The target is a gammaproteobacterial single-stranded DNA-binding protein, a member of the family that coats exposed DNA during replication and repair. The binding site lies across its strands and adjoining loops, and the starting design is a helical minibinder of 64 residues.

Target sequence: MASRGINKVILVGNLGQDPEVRYMPNSNAVTTLSIATSESWRDKQTGEMKEQTEWHRVVLFGKLAEVASEYLRKGSQVYIEGQLRTRKWQDQHGQDRYSTEVVVNVNGSMQMLGSRQHSGSPSSDRKA

Starting binder: QSEVERSVERILARNPEEFDDWKRAFRKFARGDPMSEEDQVALAILVRMMSQEELEYFYREYVQ

The predicted pose of the binder on its target:
């Protein structure tokens, strides 16, 4: 059966902290990013500039996870294509939590953005 | 070690509905087997909840 609907997220934002990486026994990696996106506008009633920041959790697997953990830092800007996934779990205090994360799979992508663009060709080596 | 073990057991006790999914997702990822989108989400939550040491304990005791 074919998929119904579209589940696609595109983000351009900045890391709020260094990437968090976890390694599996086969050295395969999972990396989680906390990415901020911000919006600003002028309040019509007060004339003051307003700003709203939204935080997104992004999860990367395998090669992209390794690249992210190695090269991204707090403040780094990144382009993300992924999909929204929500799952229930209980935290360490026993409270129900619903986590919505952006998952980058084979149909998604991550590109580092910034002032350091090198002319060399990045390897697209597939190592898992 | 006993603190890591107790922490993992507490996490598992609080999330009984996730236990089988976490084992399956972790096992697939560790073997390099194809993962469904639900497997990826389950693994994402697991790594959010557990430190590296806790993941290593979970793998030894429940996954391999």
């Amino acid at each position: 059966m074919a998929s119904r609907g579209i589940n696609k997220v595109i983000l351009v934002g900045n890391l709020g902290q260094d990437p968090e990486v976890r390694y599996m026994p086969n050295s395969n990696a999972v990396t989680t990013l906390s990415i901020a996106t911000s919006e600003s506008w002028r309040d019509k009633q007060t004339g003051e500039m307003k700003e709203q920041t939204e935080w997104h959790r992004v999860v990367l697997f395998g090669k992209l996870a390794e690249v992210a953990s190695e090269y991204l830092r707090k403040g780094s800007q990144v382009y993300i294509e992924g999909q929204l996934r929500t799952r229930k779990w209980q935290d360490q205090h026993g409270q129900d939590r619903y986590s919505t994360e952006v998952v980058v799979n084979v149909n998604g992508s991550m590109q580092m953005l910034g002032s350091r663009q090198h002319s060399g060709s990045p390897s697209s080596d597939r190592k898992a | 070690q006993s603190e890591v073990e107790r922490s993992v057991e507490r996490i598992l006790a609080r999330n009984p509905e996730e236990f089988d999914d976490w084992k399956r997702a972790f096992r697939k990822f560790a073997r390099g087997d194809p993962m469904s989108e639900e497997d990826q989400v389950a693994l994402a939550i697991l790594v959010r909840m557990m430190s590296q040491e806790e993941l290593e304990y979970f793998y030894r005791e429940y996954v391999q």

One side of the site presents the target's Met24, Pro25, Val30 and Phe61, edged by Arg22 and Tyr23; the other presents Arg85, Arg87 and Trp89. The binder's second and third helices cover most of this surface, flanked by the first and fourth. All structures and effects on binding described here are inferred by computation, not observed. Each mutant of the binder is compared with the parent, the best design up to that point.

The first mutation is Ala30Ser, and its predicted effect is a tighter hold on the target. This second-helix position hydrogen-bonds through its backbone to the target's Asn26, both before and after. A small polar residue may suit the neighbouring loop, but the contacts do not explain the gain. The mutant becomes the parent.

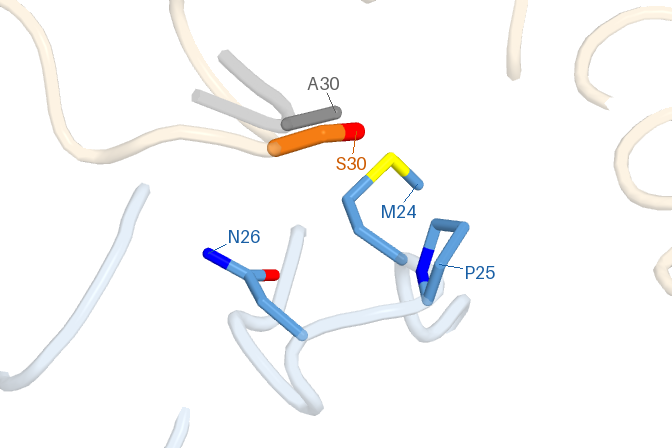
Ala30Ser beside the target's Met24, Pro25 and Asn26, with the old side chain gray, the new one orange and target residues blue. Each close-up shows one of several predicted models, with close polar atoms joined by dashes; a bond that most other predictions lack is treated as absent in the text.

Once Phe29Tyr is made, the binder is predicted to grip far more tightly than the parent. The ring, also on the second helix, still lies against the target's Met24, Asn28, Ala29, Val30 and Phe61, while the added hydroxyl bonds to the backbone of the target's Ala29 and Gly62. Tyrosine probably succeeds by anchoring an already well-seated ring to polar main-chain groups. It is carried forward.

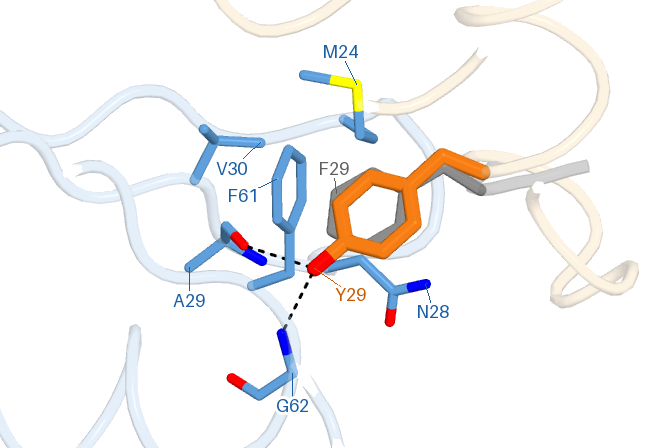
Phe29Tyr among the target's Met24, Asn28, Ala29, Val30, Phe61 and Gly62.

After Ser30Ala and Ala42Ser, the modelled binder holds on more loosely. Ser42, on the third helix, gains a hydrogen bond to the target's Arg87, but the binder's Leu43 loses contact with the target's Met24. Undoing the earlier gain at position 30 is a plausible cause, though it is not isolated here. The parent stands.

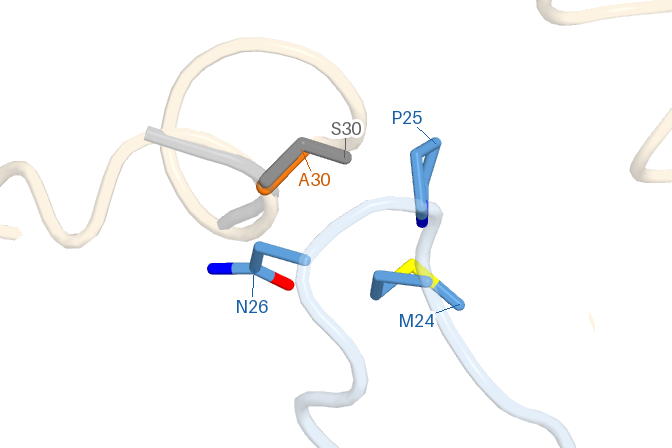
Ser30Ala near the target's Met24, Pro25 and Asn26.

With Glu18Gln and Met49Arg, the predicted hold is about the same. Gln18, on the second helix, exchanges a salt bridge with the target's Arg87 for hydrogen bonds to that residue and the Lys88 backbone. Arg49 reaches the target's Trp89, where the parent's methionine has no lasting contact. Gains and losses may cancel, and neither mutation is kept.

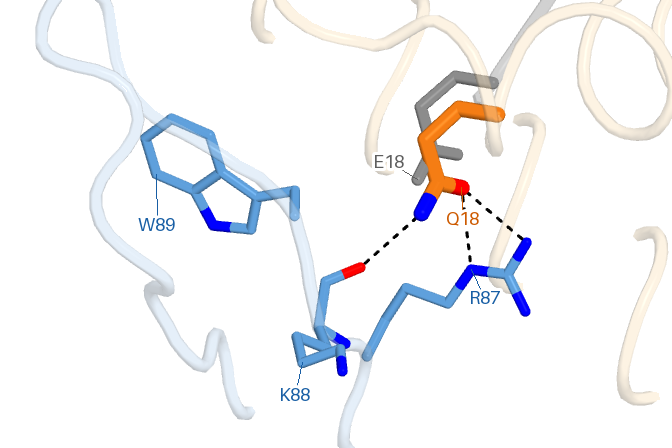
Glu18Gln beside the target's Arg87, Lys88 and Trp89.

Once Asp21Gln and Gln52Trp are made, the computed grip is far looser, and no reliable binding arrangement emerges. In the parent, Asp21 pairs with the target's Arg87, while Gln52, on the fourth helix, rests on the target's Tyr23 and bonds to its backbone. Lost charge or excess bulk could be responsible. Both mutations are discarded.

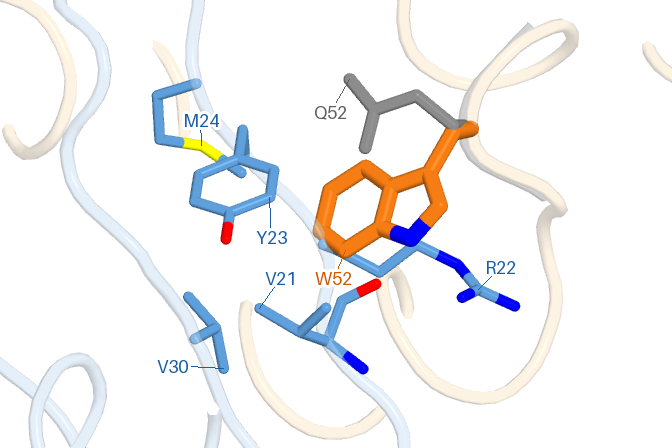
Gln52Trp, laid onto the earlier design's pose, near the target's Val21 to Met24 and Val30.

After Val47Leu, Gln52Leu and Tyr59Phe, the binder is predicted to hold far more loosely and cannot be placed with confidence. The parent's Val47 sits against the target's Arg22 and Val30, and its Tyr59 against Pro25. Leucine may crowd the first site and cannot reproduce the side-chain hydrogen bond of Gln52, but no single cause can be assigned. The parent is retained.

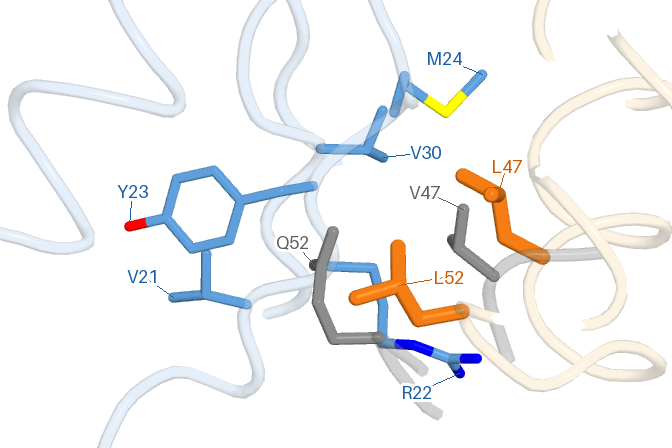
Val47Leu and Gln52Leu beside the target's Val21 to Met24 and Val30.

The next mutant combines Ala42Ser, Ile45Phe and Met49Arg on the third helix, and the predicted effect is a tighter hold. The parent's Ile45 contacts only the target's Arg87, whereas Phe45 spans Arg87 and Trp89, a pair well suited to an aromatic ring. Ser42 and Arg49 merely graze the target. Phenylalanine is thus the likeliest contributor, although it is not tested alone, and all three are carried forward.

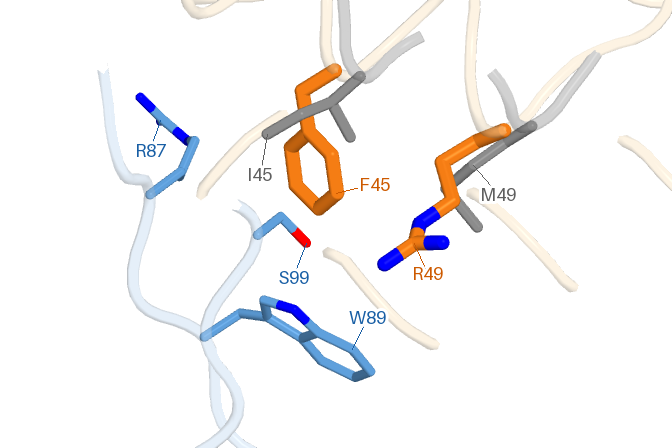
Ile45Phe and Met49Arg near the target's Arg87, Trp89 and Ser99.

Once Val41Phe and Ser51Thr are made, the modelled grip is much like the parent's. Phe41 extends the valine's packing on the target's Arg85 and Arg87 to Thr86, but the binder's Asp21 and Glu37 lose their salt bridges to those arginines. Loop position 51 only brushes the target's Arg22 in either form. The pair is not adopted.

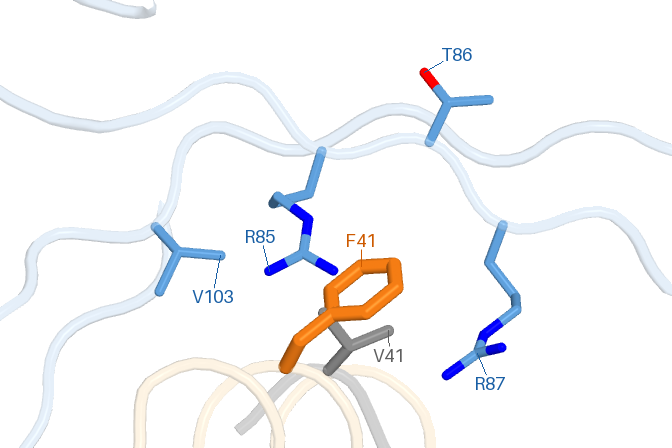
Val41Phe against the target's Arg85, Thr86, Arg87 and Val103.

After Ser42Glu and Ser51Tyr, the predicted hold is far looser, with no dependable model of the complex. The parent's serines lie at the fringe of the interface, near the target's Arg87 and Arg22 respectively. Larger residues may not fit there, but such marginal contacts leave the loss unexplained. The serines stay.

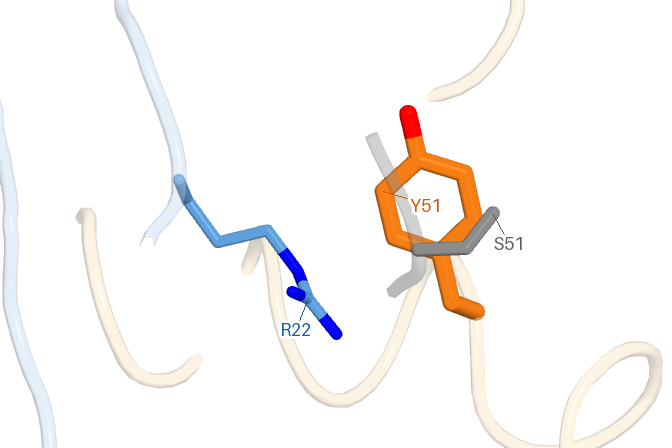
Ser51Tyr, laid onto the earlier design's pose, beside the target's Arg22.

For Ser30His alone, the computed effect is a looser hold. Histidine adds packing on the target's Pro25 and Asn26 and a bond to the Asn26 backbone, yet the binder's Tyr29 loses its own backbone bond to Asn26. The larger ring may disturb its neighbour's seating. Serine, which is also favoured over alanine, is retained.

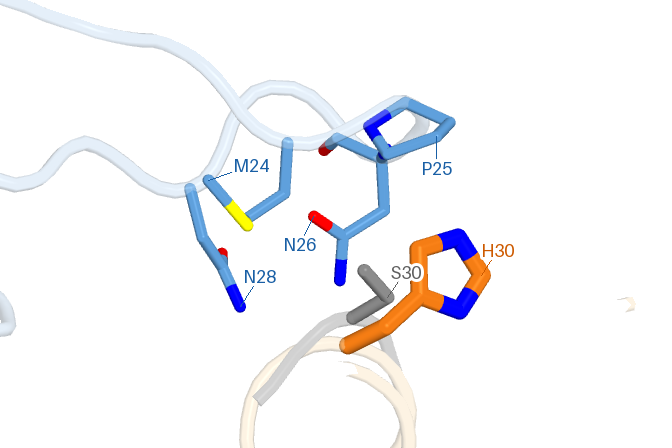
Ser30His near the target's Met24, Pro25, Asn26 and Asn28.

Once Val41Phe is made by itself, the binder is expected to grip about as tightly as the parent. The ring again adds the target's Thr86, and the binder's Asp21 and Glu37 again lose their salt bridges. This ties the exchange to phenylalanine, whose extra packing apparently just offsets the lost charge pairs. Valine remains.

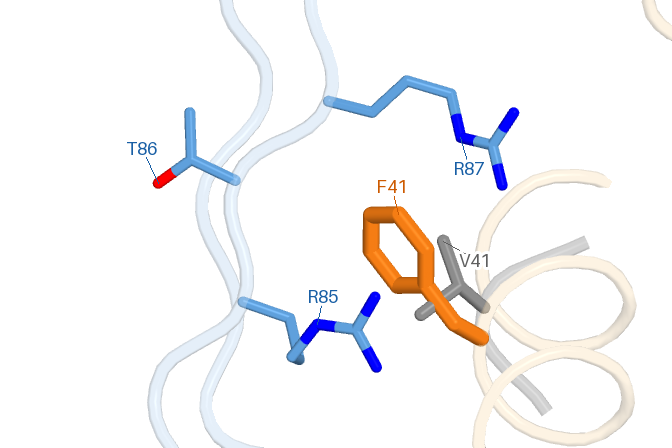
Val41Phe beside the target's Arg85, Thr86 and Arg87.

After Lys28Leu and Arg48Val, the modelled binder holds on about as tightly. Position 28 has no sustained target contact either way. Arg48, on the third helix, pairs with the target's Glu101 but also presses against the like-charged Arg57; valine only skims both. Removing attraction and repulsion together may explain the balance, though contacts also shift elsewhere. The parent is unchanged.

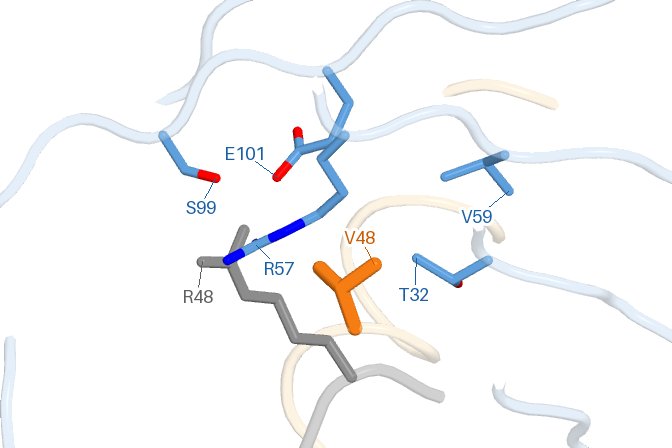
Arg48Val facing the target's Thr32, Arg57, Val59, Ser99 and Glu101.

With Glu37Met, Arg48Val and Met50Phe, the predicted hold is far looser. Met37 gives up the salt bridge to the target's Arg85 and makes only glancing contacts, while Val48 lacks the pairing with Glu101. Phe50, in the loop after the third helix, keeps the backbone bond to the target's Arg22. Since Val48 was tolerated earlier, suspicion falls on the other mutations or their combination. None is kept.

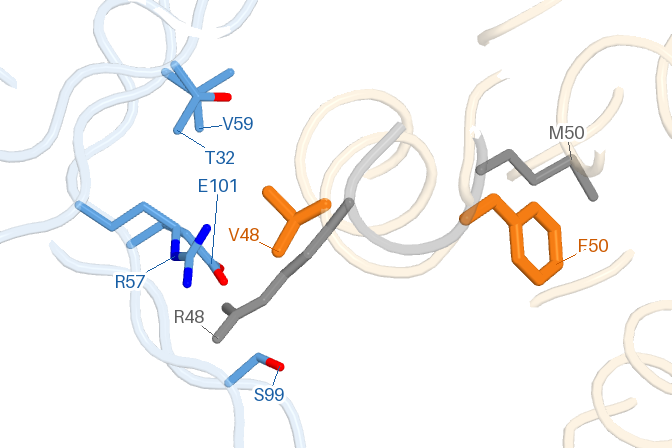
Arg48Val and Met50Phe, shown with the target's Thr32, Arg57, Val59, Ser99 and Glu101.

Once Glu37Met and Gln40Met are made, the binder is predicted to grip more tightly. Met37 again forfeits the salt bridge, but now lies along the target's Gln83, Arg85 and Val103. Met40, a turn further along the third helix, keeps the glutamine's contacts with the target's Phe61 and Val103 and adds Asn105. Together these flexible nonpolar chains probably cover the patch better. This mutant becomes the parent, and shows that Met37 is not harmful in every setting.

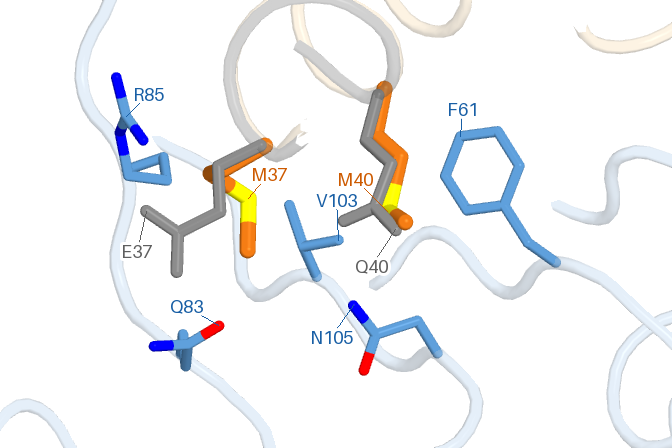
Gln40Met and Glu37Met against the target's Phe61, Gln83, Arg85, Val103 and Asn105.

After Arg14Tyr, Val47Phe and Gln52Leu, the computed hold is far looser, and the binder's placement is uncertain. The parent's Arg14, on the first helix, bonds to the target's Gln92. The mutant removes that arginine, enlarges the residue facing the target's Arg22 and Val30, and loses the glutamine that bonds to the Tyr23 backbone. Any of these could matter, and all are dropped.

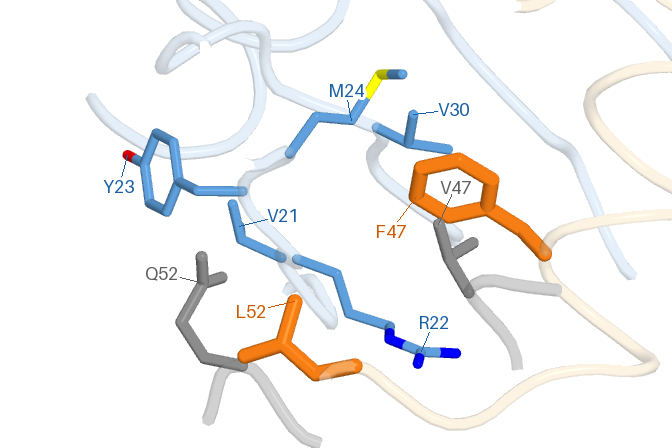
Val47Phe and Gln52Leu near the target's Val21 to Met24 and Val30.

For Glu18Asp, Tyr29Phe and Met40Leu, the predicted effect is a far looser hold. Asp18 preserves the salt bridge to the target's Arg87, but Leu40 no longer reaches Val103. Phe29 retains its packing while losing the tyrosine's hydrogen bonds. Given the large gain from Phe29Tyr alone, this reversal is probably the main cause. The parent is kept.

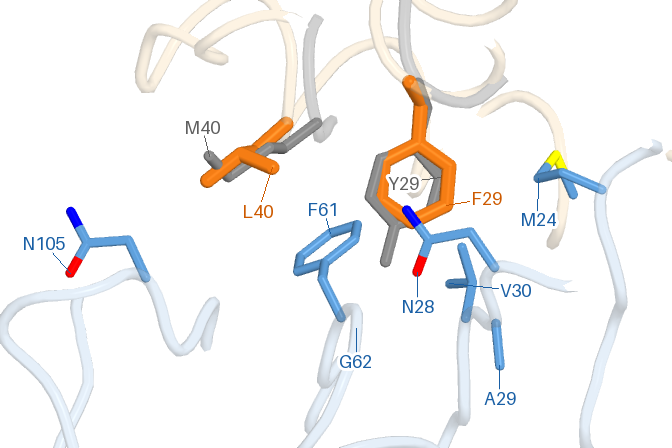
Tyr29Phe and Met40Leu among the target's Met24, Asn28, Ala29, Val30, Phe61, Gly62 and Asn105.

Once Glu18Gln and Val41Phe are made, the expected grip is about the same. Phe41 now lies on the target's Gln83, Leu84, Arg85 and Val103, and Gln18 bonds to the Lys88 backbone. The binder's salt bridges to the target's Arg87 disappear, so contacts again seem to be traded without net benefit. Neither mutation is adopted.

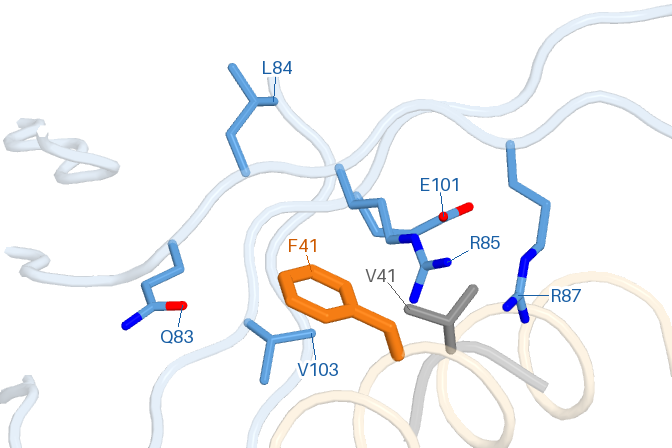
Val41Phe beside the target's Gln83, Leu84, Arg85, Arg87, Glu101 and Val103.

The best design overall therefore carries Phe29Tyr, Ala30Ser, Glu37Met, Gln40Met, Ala42Ser, Ile45Phe and Met49Arg. Its interface is modelled with confidence, and it is predicted to bind far more tightly than the starting design.

Final binder: QSEVERSVERILARNPEEFDDWKRAFRKYSRGDPMSMEDMVSLAFLVRRMSQEELEYFYREYVQ

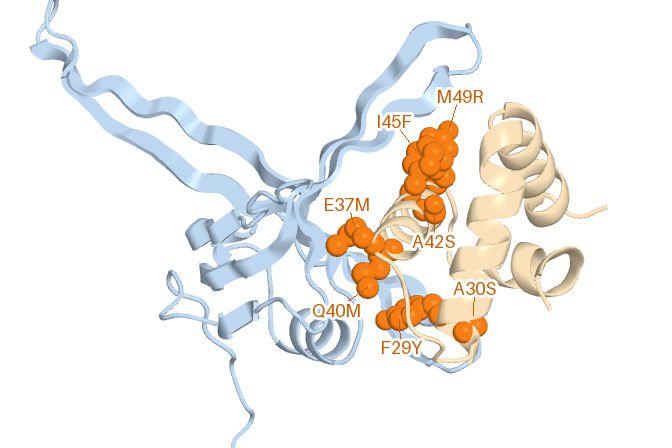
The whole final complex, with the target pale blue, the binder pale orange and side chains that differ from the start as orange spheres.

For this target, the predictions most clearly favour tyrosine at binder position 29, packed against the target's Met24, Val30 and Phe61 and bonded to nearby backbone, with a small polar serine at 30. They also favour methionines together at 37 and 40, over the target's Val103 and Phe61, and probably an aromatic ring at 45, against its Arg87 and Trp89. The binder's acidic residues at 18 and 21 complement the target's Arg87, although those salt bridges can be traded for other contacts. Positions 41 and 48 tolerate change without predicted benefit.

The predictions argue against removing the hydroxyl at binder position 29 or placing histidine at 30. More tentatively, because these mutations occur only in combinations, they discourage enlarging Val47, replacing Gln52 with a hydrophobic residue, or putting large aromatic rings at loop positions 50 and 51, all near the target's Arg22 and Tyr23.